The target was a PTS EIIA type-1 domain-containing protein.

Target sequence: MMLGLFKKAIKIYSPMNGNVVDITEIDDPVFSQKMVGDGVAIIPESMDVLAPMDGEITQFFETGHAFSIKNSDIEILVHVGMDTVELKGEGFTKIKKVGDTVKHGDVILKVDLRKIEELGKKIDTPIVVMDAEDKEIKKITGAATAGETVIMEVK

Starting minibinder sequence: EDVLEFRRRKVVFTVRFDPDGEPVVDVRLEGDRSEEDREEAERFRRHLSEDVMQMYHNFLQRKRRERRQ

The two are predicted to dock like this:
């Protein structure tokens, strides 16, 4: 029996409905060159952005477009859209704050995707593990349902 | 200090963080140093997502503090 040879994977759930792709497919070199970590991106179809794992929110811009969440093993950055810091909060509503403890599926923020696109920004949303160097990441691409579909397993 | 490096073709980007925590991007060209290569490097530099770099830097600083006694 081979008990103990496999480390239990941390499951990362999709924060939004949409289509998941490898982070390398995003046309932004900070993400696609893995400068800040490894992961996936979602091309989203829903307005609630859910916590992708149980943890604590460690960073959350006042503009509401990006946050990070940590547990005892990993820390994840979620960045809604591309260059969306430039919108200065338009289209975003913060629901949680730095220091909040959350469970996967809790609503962290809301985004008006149509407004984002009307203002000229892409909605592609990176979800990356910032401390990926020592981790094995299994990426699960394709259609995803917010809070239900596992998009990454991290060991 | 935190120094990030990545490459795109002949362009090498090095990101450092100044004492105020702001990202400082250094761009260098390897090989031929044509005007086209310099222009490409500058275009790429201007499209780096500085807010993302700041979040990553904050993360690195917190990890460093957690390792210290």
């Amino acid at each position: 029996m081979m008990l103990g040879l496999f480390k239990k994977a941390i499951k990362i759930y999709s924060p939004m409905n949409g289509n998941v792709v490898d982070i390398t497919e995003i046309d932004d070199p900070v993400f696609s060159q893995k400068m800040v970590g490894d992961g996936v991106a979602i091309i989203p179809e829903s307005m609630d952005v859910l916590a992708p794992m149980d943890g604590e929110i460690t960073q959350f811009f006042e503009t509401g477009h990006a946050f990070s969440i940590k547990n005892s093993d990993i820390e994840i950055l979620v960045h809604v859209g591309m260059d969306t810091v430039e919108l200065k909060g338009e289209g975003f509503t913060k629901i949680k704050k730095v220091g909040d403890t959350v469970k996967h599926g809790d609503v962290i923020l809301k985004v008006d995707l149509r407004k984002i696109e009307e203002l000229g920004k892409k909605i592609d949303t990176p979800i990356v593990v910032m401390d990926a160097e020592d981790k094995e990441i299994k990426k699960i691409t394709g259609a995803a349902t917010a809070g239900e579909t596992v998009i990454m397993e991290v060991k | 200090e935190d120094v990030l490096e990545f490459r795109r073709r002949k362009v090498v980007f090095t990101v450092r963080f100044d004492p105020d925590g702001e990202p400082v991007v250094d761009v260098r060209l390897e090989g031929d140093r044509s005007e086209e290569d310099r222009e490409e490097a500058e275009r790429f530099r201007r499209h780096l997502s500085e807010d993302v770099m700041q979040m990553y830097h904050n993360f690195l600083q917190r990890k460093r503090r957690e390792r210290r006694q």

All structures, and every verdict on whether a change strengthened, weakened or maintained binding, came from computation rather than measurement.

The first mutant combined p.Asn58His, p.Phe59Asn and p.Lys63Tyr in the binder's second helix. Asn58 had hydrogen-bonded to target Gln59, Phe59 had rested against target Glu75, Met130 and Asp131, and Lys63 had only grazed that aspartate. The result was a large predicted loss. No reliable complex emerged, but replacing an aromatic ring with a small amide may have removed useful packing.

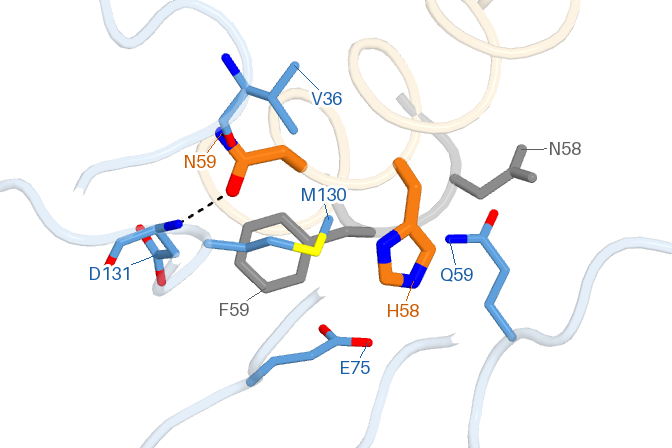
Changes p.Phe59Asn and p.Asn58His, with old side chains in gray, new ones in orange and target residues, including Gln59, Glu75 and Met130, in blue. Each close-up shows one of several predicted models, with close polar atoms joined by dashes; a bond that most other predictions lack is treated as absent in the text.

Next came p.Phe44Trp in the first helix and p.Tyr56Leu in the second. Phe44 had touched target Pro29, while Tyr56 had covered target Val36 and Met130. The pair was computed to be unfavorable. Trp44 additionally reached target Gln33 and Met35, but Leu56 only brushed the surface, and binder Val52 lost target Val30. The larger ring's reach apparently did not offset thinner packing along the second helix.

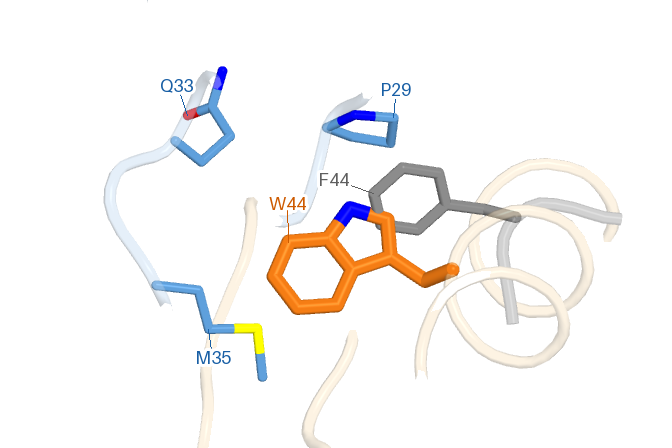
The p.Phe44Trp change beside target Pro29, Gln33 and Met35.

Another mutant joined p.Phe6Tyr in the first strand to p.Met53Ser and p.Arg62Gly in the second helix. Phe6 had contacted target Gln33 and Met35, Met53 had touched target Val30, and Arg62 had formed a salt bridge with target Glu75. A large loss was predicted, with no dependable pose. Glycine cannot form that bridge and tends to destabilize helices, either of which could have contributed.

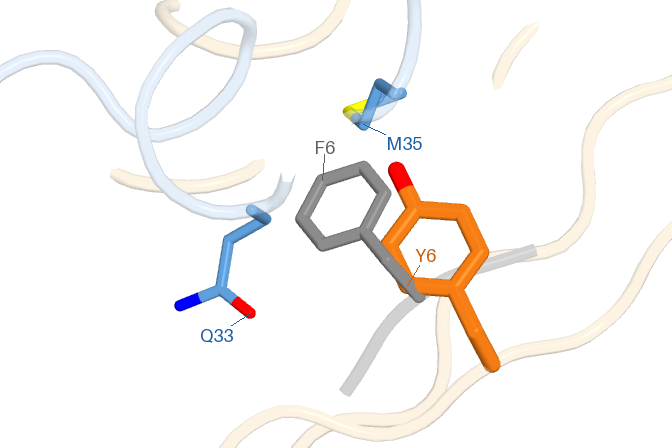
The p.Phe6Tyr change, overlaid on the earlier pose near target Gln33 and Met35.

The changes p.Asn58Leu and p.Glu66Gln altered second-helix residues that had made a hydrogen bond to target Gln59 and a salt bridge to target Lys70, respectively. They were computed to be strongly unfavorable. The binder could not be placed with confidence, perhaps because leucine's side chain cannot hydrogen-bond and glutamine lacks the charge that complements lysine.

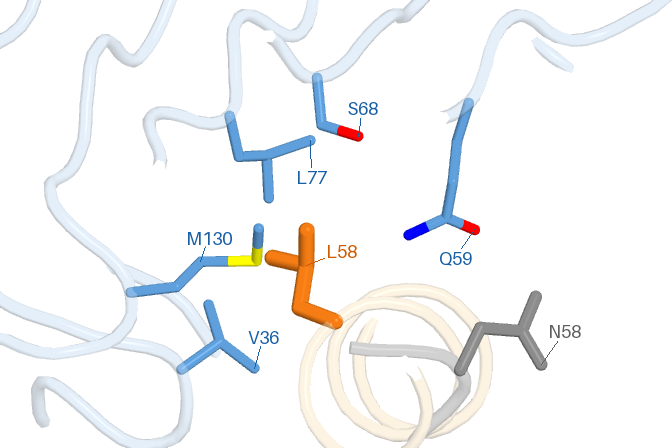
The p.Asn58Leu change on the earlier pose, near target Gln59, Ser68 and Leu77.

In the first strand, p.Arg7Val replaced a residue that had skimmed target Gln33. It came with p.Arg62Leu, where arginine had leaned on target Thr58 and bridged to Glu75, despite the target's like-charged Lys70 nearby. This brought a large predicted loss and no trustworthy pose. Removal of the bridge was a plausible cause, though neither change was tested alone.

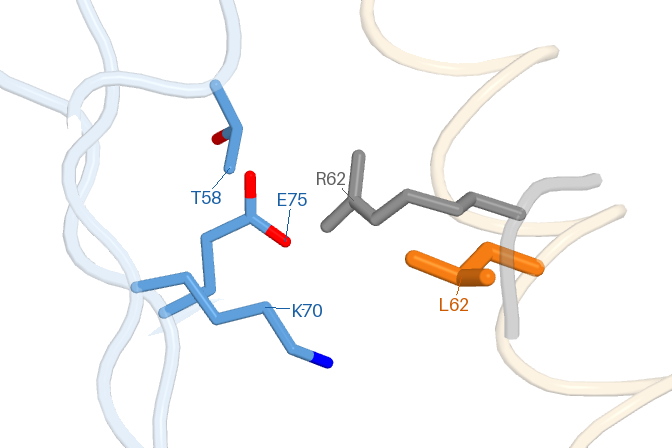
The p.Arg62Leu change with target Thr58, Lys70 and Glu75.

The next mutant carried p.Leu48Phe, in the loop before the second helix, and p.Phe59Tyr. Leu48 had touched target Val30, and Phe59 had lain against target Glu75, Met130 and Asp131. A gain was predicted, and this mutant replaced the start as the working design. Both new residues kept those contacts, and Phe48 also reached target Met35, as did binder Phe13. Binder Arg8 took over from Phe6 against target Gln33. Fuller coverage of the nonpolar methionine may have helped.

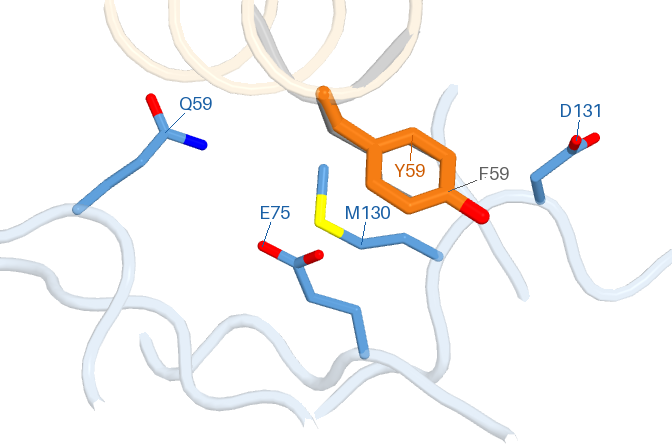
The p.Phe59Tyr change among target Gln59, Glu75, Met130 and Asp131.

On that background, p.Asp51Glu was paired with p.Arg62Leu. Asp51, in the second helix, had hydrogen-bonded to target His65 and His79 while nestling against target Phe61 and Val85, and Arg62 had retained its salt bridge. The combination was computed to be highly unfavorable and gave no reliable complex. Glutamate preserves the charge, but its extra length may have misaligned it with the histidines, compounding the missing bridge.

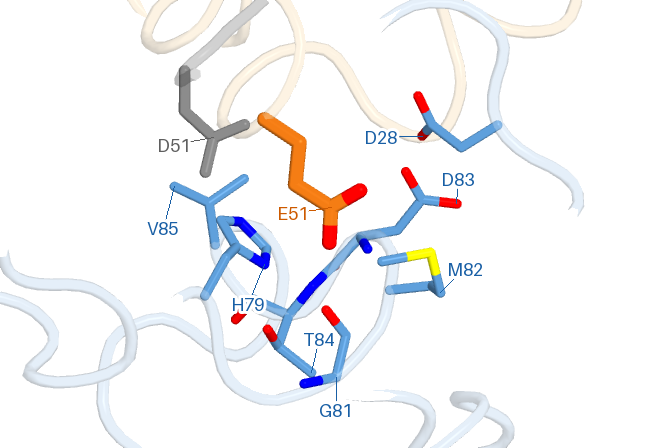
The p.Asp51Glu change on the earlier pose, near target His79, Asp83 and Val85.

With p.Ser49Asn and p.Asp51Val, the same histidine-binding aspartate was changed alongside a loop serine that had hydrogen-bonded to target Asp28 and touched target Val30. The predicted loss was large, and the binder's placement was uncertain. Valine offers histidines no hydrogen-bonding partner, which probably mattered.

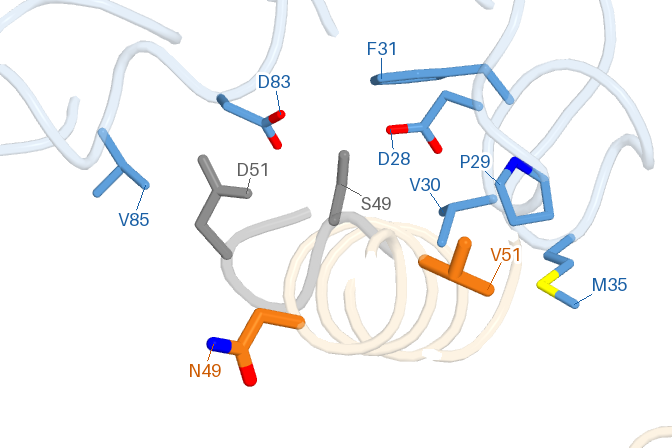
Changes p.Asp51Val and p.Ser49Asn on the earlier pose, near target Asp28, Val30 and Val85.

A further mutant combined p.Arg43Val, p.Asp51Glu and p.Arg62Val. Arg43, in the first helix, had paired with target Asp27, Asp51 with the target histidines, and Arg62 with target Glu75. A large predicted loss followed, without a credible pose. Disturbing several polar anchors at once was a likely explanation.

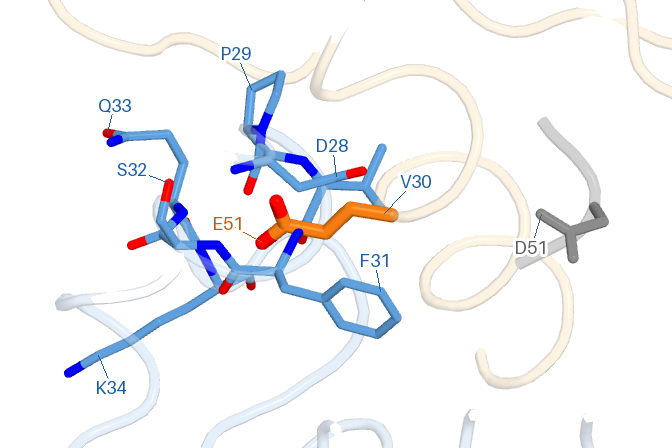
The p.Asp51Glu change on the earlier pose, with target Asp28, Val30 and Phe31.

Then p.Arg43Ser accompanied p.Tyr56Phe, affecting the bridge to target Asp27 and a ring that had rested on target Val36. This mutant was computed to be markedly unfavorable. No convincing complex was available to show whether the missing charge or the missing hydroxyl mattered more.

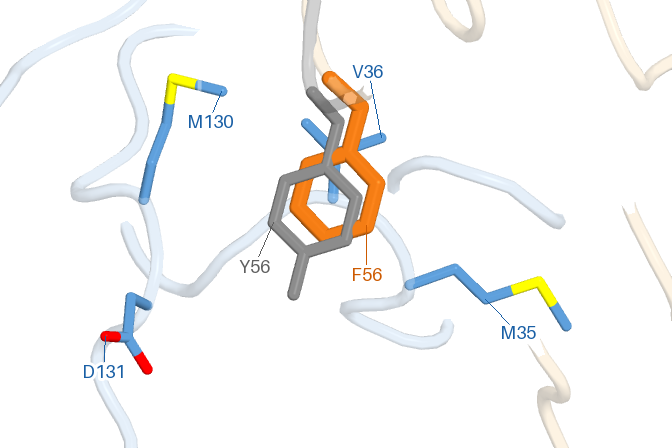
The p.Tyr56Phe change beside target Met35, Val36 and Met130.

The changes p.Phe6Ile, p.Phe13Leu and p.Arg43Lys replaced rings in the first and second strands, both of which had touched target Met35, and the arginine paired with target Asp27. The outcome was a predicted loss. Each new residue kept its predecessor's partner, and the second helix even added packing, so the contacts did not explain the result.

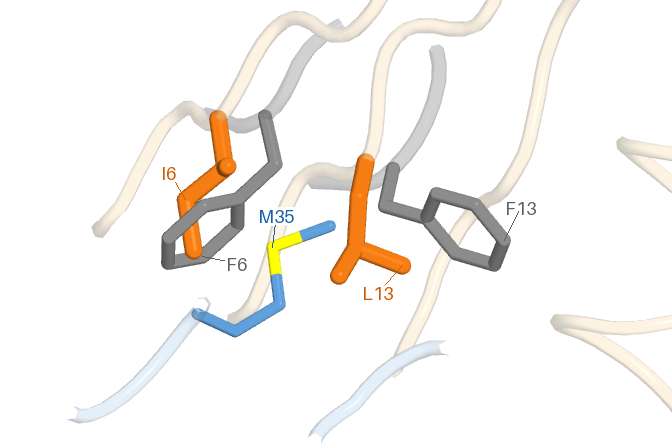
Changes p.Phe13Leu and p.Phe6Ile around target Met35.

Another set comprised p.Arg8Leu, p.Phe13Ile and p.Arg33Pro. Arg8, in the first strand, had touched and hydrogen-bonded to target Gln33, Phe13 had contacted target Met35, and binder loop residue Arg33 had lacked a lasting partner. The predicted gain was large, and all three changes entered the working design. Leu8 still lay against Gln33, without the hydrogen bond, Ile13 stayed on Met35, and Pro33 made no stable contact. Elsewhere, binder Phe44 reached target Met35 and binder His47 hydrogen-bonded to target Asp83. Smaller strand residues may have let the binder settle better, or proline may have stiffened its loop.

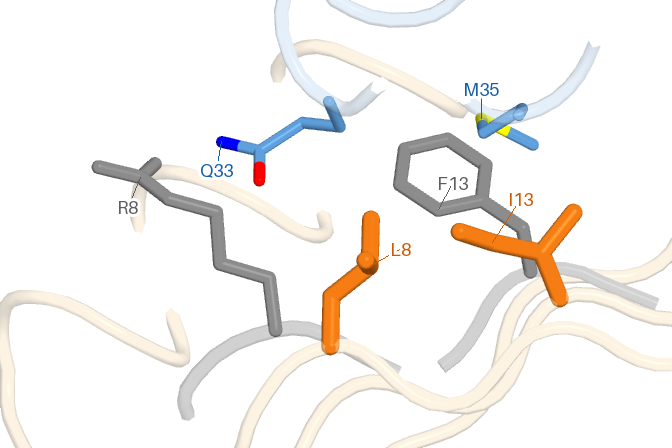
Changes p.Arg8Leu and p.Phe13Ile with target Gln33 and Met35.

The new working design received p.Val52Ser, p.Tyr56Phe and p.Arg62His, all in the second helix. Val52 had sat among target Val30, Phe31, Val36 and His79, Tyr56 against target Val36 and Met130, and Arg62 opposite target Glu75. The set was computed to be strongly unfavorable, leaving no dependable pose. Serine probably suited the largely nonpolar pocket poorly, and a mostly neutral histidine would be a weak substitute in a salt bridge.

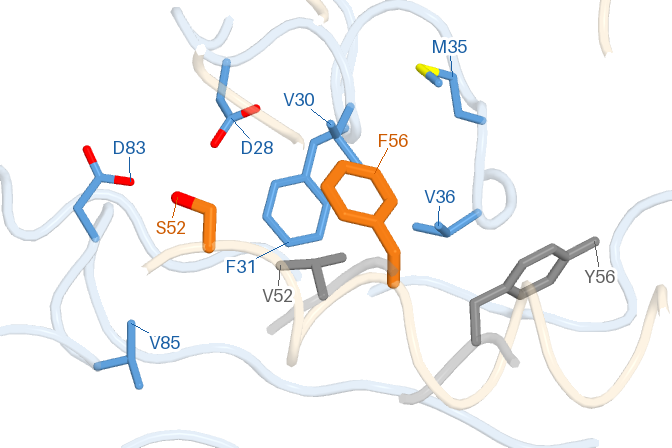
Changes p.Val52Ser and p.Tyr56Phe on the earlier pose, near target Val30, Phe31 and Val36.

In the same helix, p.Asp51Val, p.Tyr59Asn and p.Arg62Tyr were tried together. Asp51 had engaged the target histidines, Arg62 had bridged to target Glu75, and Tyr59 had by now added a hydrogen bond with target Asp131 to its packing. A large loss was predicted. The pose was unresolved, plausibly because the helix had given up anchors along much of its length.

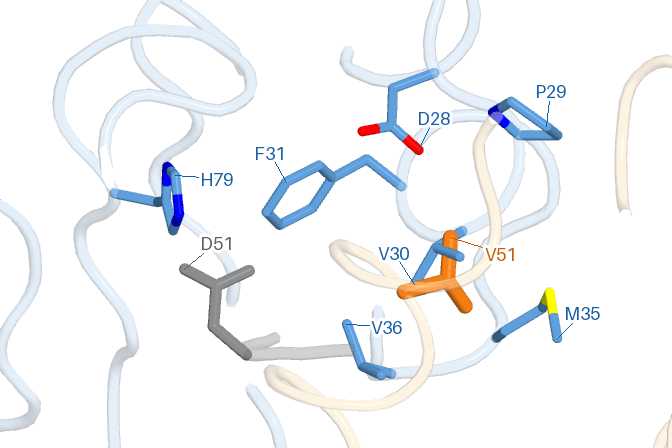
The p.Asp51Val change on the earlier pose, near target Asp28, Phe31 and His79.

The next combination was p.Ser49Lys, p.Val52Tyr and p.Tyr59Ile. Ser49 had bonded to target Asp28, Val52 had occupied the nonpolar pocket, and Tyr59 had contacted target Glu75, Met130 and Asp131. It produced a large predicted loss. The binder shifted: Lys49 found no steady partner, Ile59 lost Glu75, and Tyr52 hydrogen-bonded to Asp28 but no longer touched target Val36 or His79. Binder Asp51 also left target Phe61. Despite new contacts elsewhere, the shift suggested that tyrosine was too bulky for the pocket.

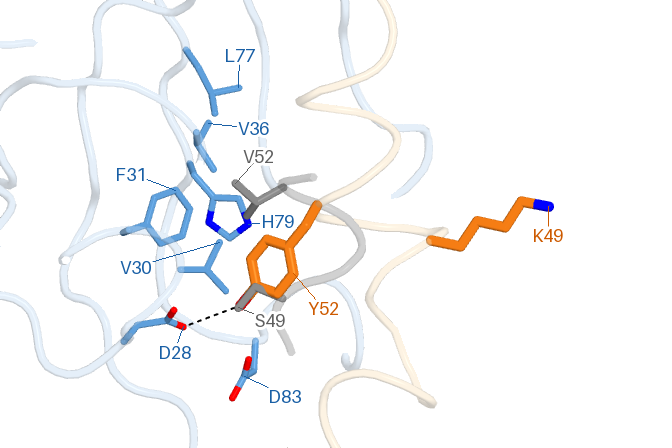
Changes p.Val52Tyr and p.Ser49Lys among target Asp28, Val30, Phe31 and His79.

Pairing p.Phe6Ile with p.Tyr56Phe altered one ring that had touched target Met35 and another that had touched target Val36 and Met130. This was computed to be very unfavorable. Both positions kept their partners, but binder Phe44 lost target Met35 and binder His47 lost target Asp83. The cost may therefore have been indirect, arising from how the binder sat.

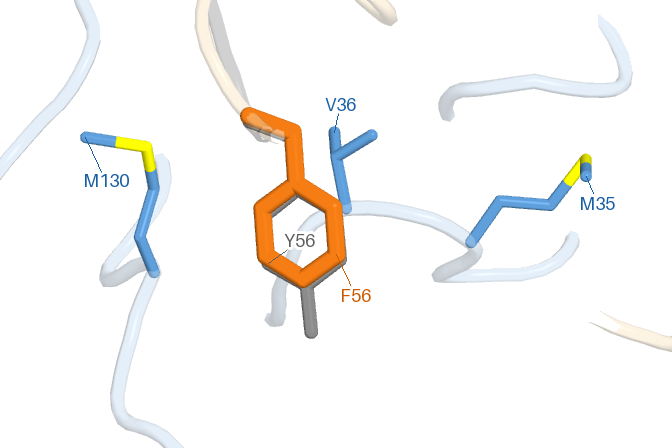
The p.Tyr56Phe change against target Met35, Val36 and Met130.

The p.Phe6Ile change beside target Met35 was also combined with p.His47Arg, at the loop histidine that had bonded to target Asp83. The mutant showed a large predicted loss. Ile6 touched target Gln33 and Met35, while Arg47 formed a salt bridge with Asp83 and a hydrogen bond to the backbone of target Asp27, but approached target Lys122. Repulsion there, along with binder Phe44 and Met53 leaving Met35, may have outweighed the new bonds.

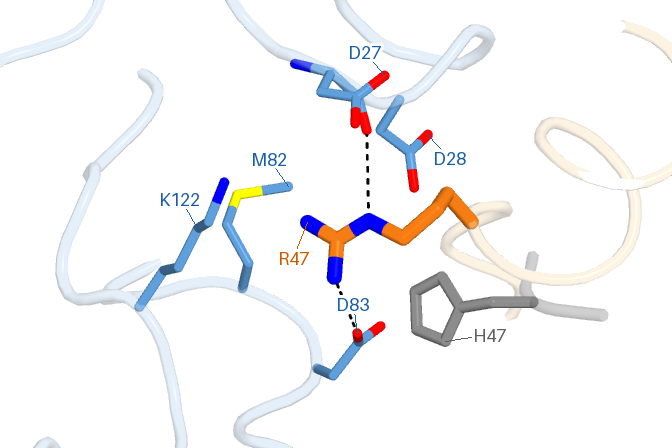
The p.His47Arg change near target Asp27, Asp83 and Lys122, with the old binder overlaid on the new pose.

Larger side chains came with p.Leu8Phe and p.Phe48Trp. Leu8 had touched target Gln33, and Phe48 had spanned target Val30 and Met35. The pair was computed to be unfavorable. Phe8 kept its contact, but Trp48 held only Val30, again suggesting that coverage of Met35 mattered.

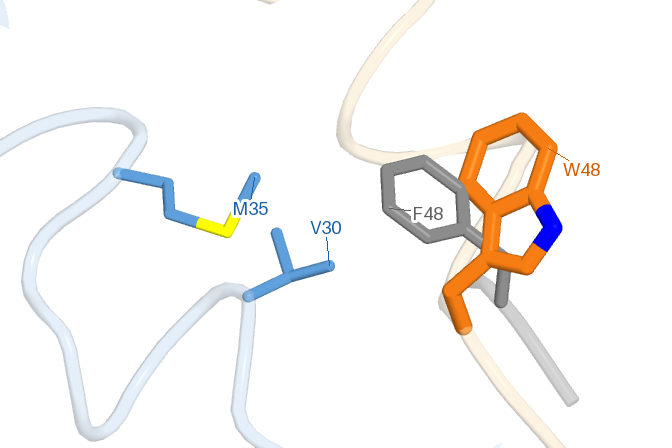
The p.Phe48Trp change beside target Val30 and Met35.

The changes p.Ile13Leu, p.Phe44Tyr and p.Val52Ile were made together. Ile13 had contacted target Met35, Phe44 had covered target Pro29 and Met35, and Val52 had filled its pocket. A large loss was predicted. Tyr44 and Ile52 kept their partners, but Leu13 only grazed Met35, and binder Tyr59 lost its hydrogen bond to target Asp131. Subtle mismatches in shape may have accumulated, though the contacts hardly explained so large an effect.

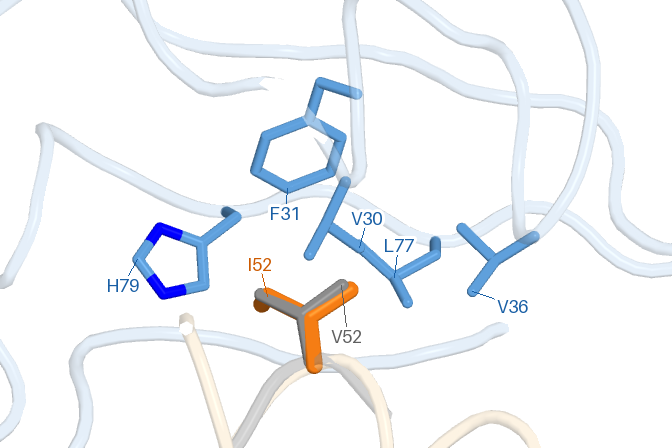
The p.Val52Ile change among target Val30, Phe31, Val36 and His79.

The best design overall carried p.Arg8Leu, p.Phe13Ile, p.Arg33Pro, p.Leu48Phe and p.Phe59Tyr, with a confidently modelled interface and a large predicted gain over the start.

Final sequence: EDVLEFRLRKVVITVRFDPDGEPVVDVRLEGDPSEEDREEAERFRRHFSEDVMQMYHNYLQRKRRERRQ

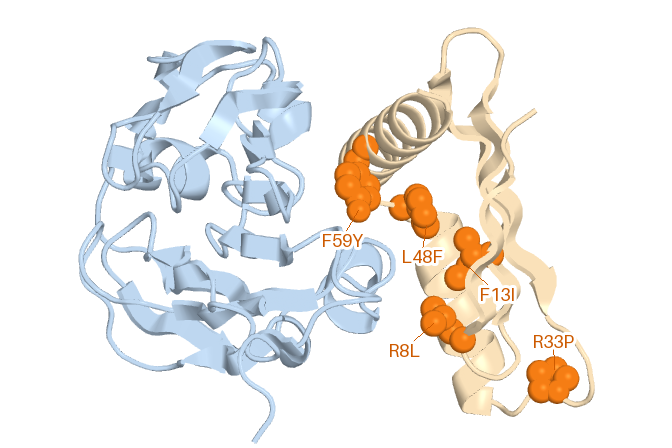
The whole final complex, with the target in pale blue, the binder in pale orange and side chains that differ from the start as orange spheres.

Against this target, the predictions favor a binder anchored by its second helix. That means a short carboxylate, Asp51, at target His65 and His79, a compact nonpolar Val52 among target Val30, Phe31 and Val36, and tyrosines at 56 and 59 near target Met130. Binder Met55 packed broadly around target Phe61 and Leu77, although it was never varied. Binder Asn58, Arg62 and Glu66 supply polar partners for target Gln59, Glu75 and Lys70, respectively.

The predictions also favor surrounding target Met35 with nonpolar binder residues, here Phe6, Ile13, Phe44 and Phe48, with Leu8 alongside and with His47 and Ser49 hydrogen-bonding to target Asp83 and Asp28. They disfavor lengthening or neutralizing Asp51, making position 52 polar or bulkier, replacing Tyr56 and removing the second helix's salt bridges. Because every mutant carried several changes, each of these single-position preferences remains an inference.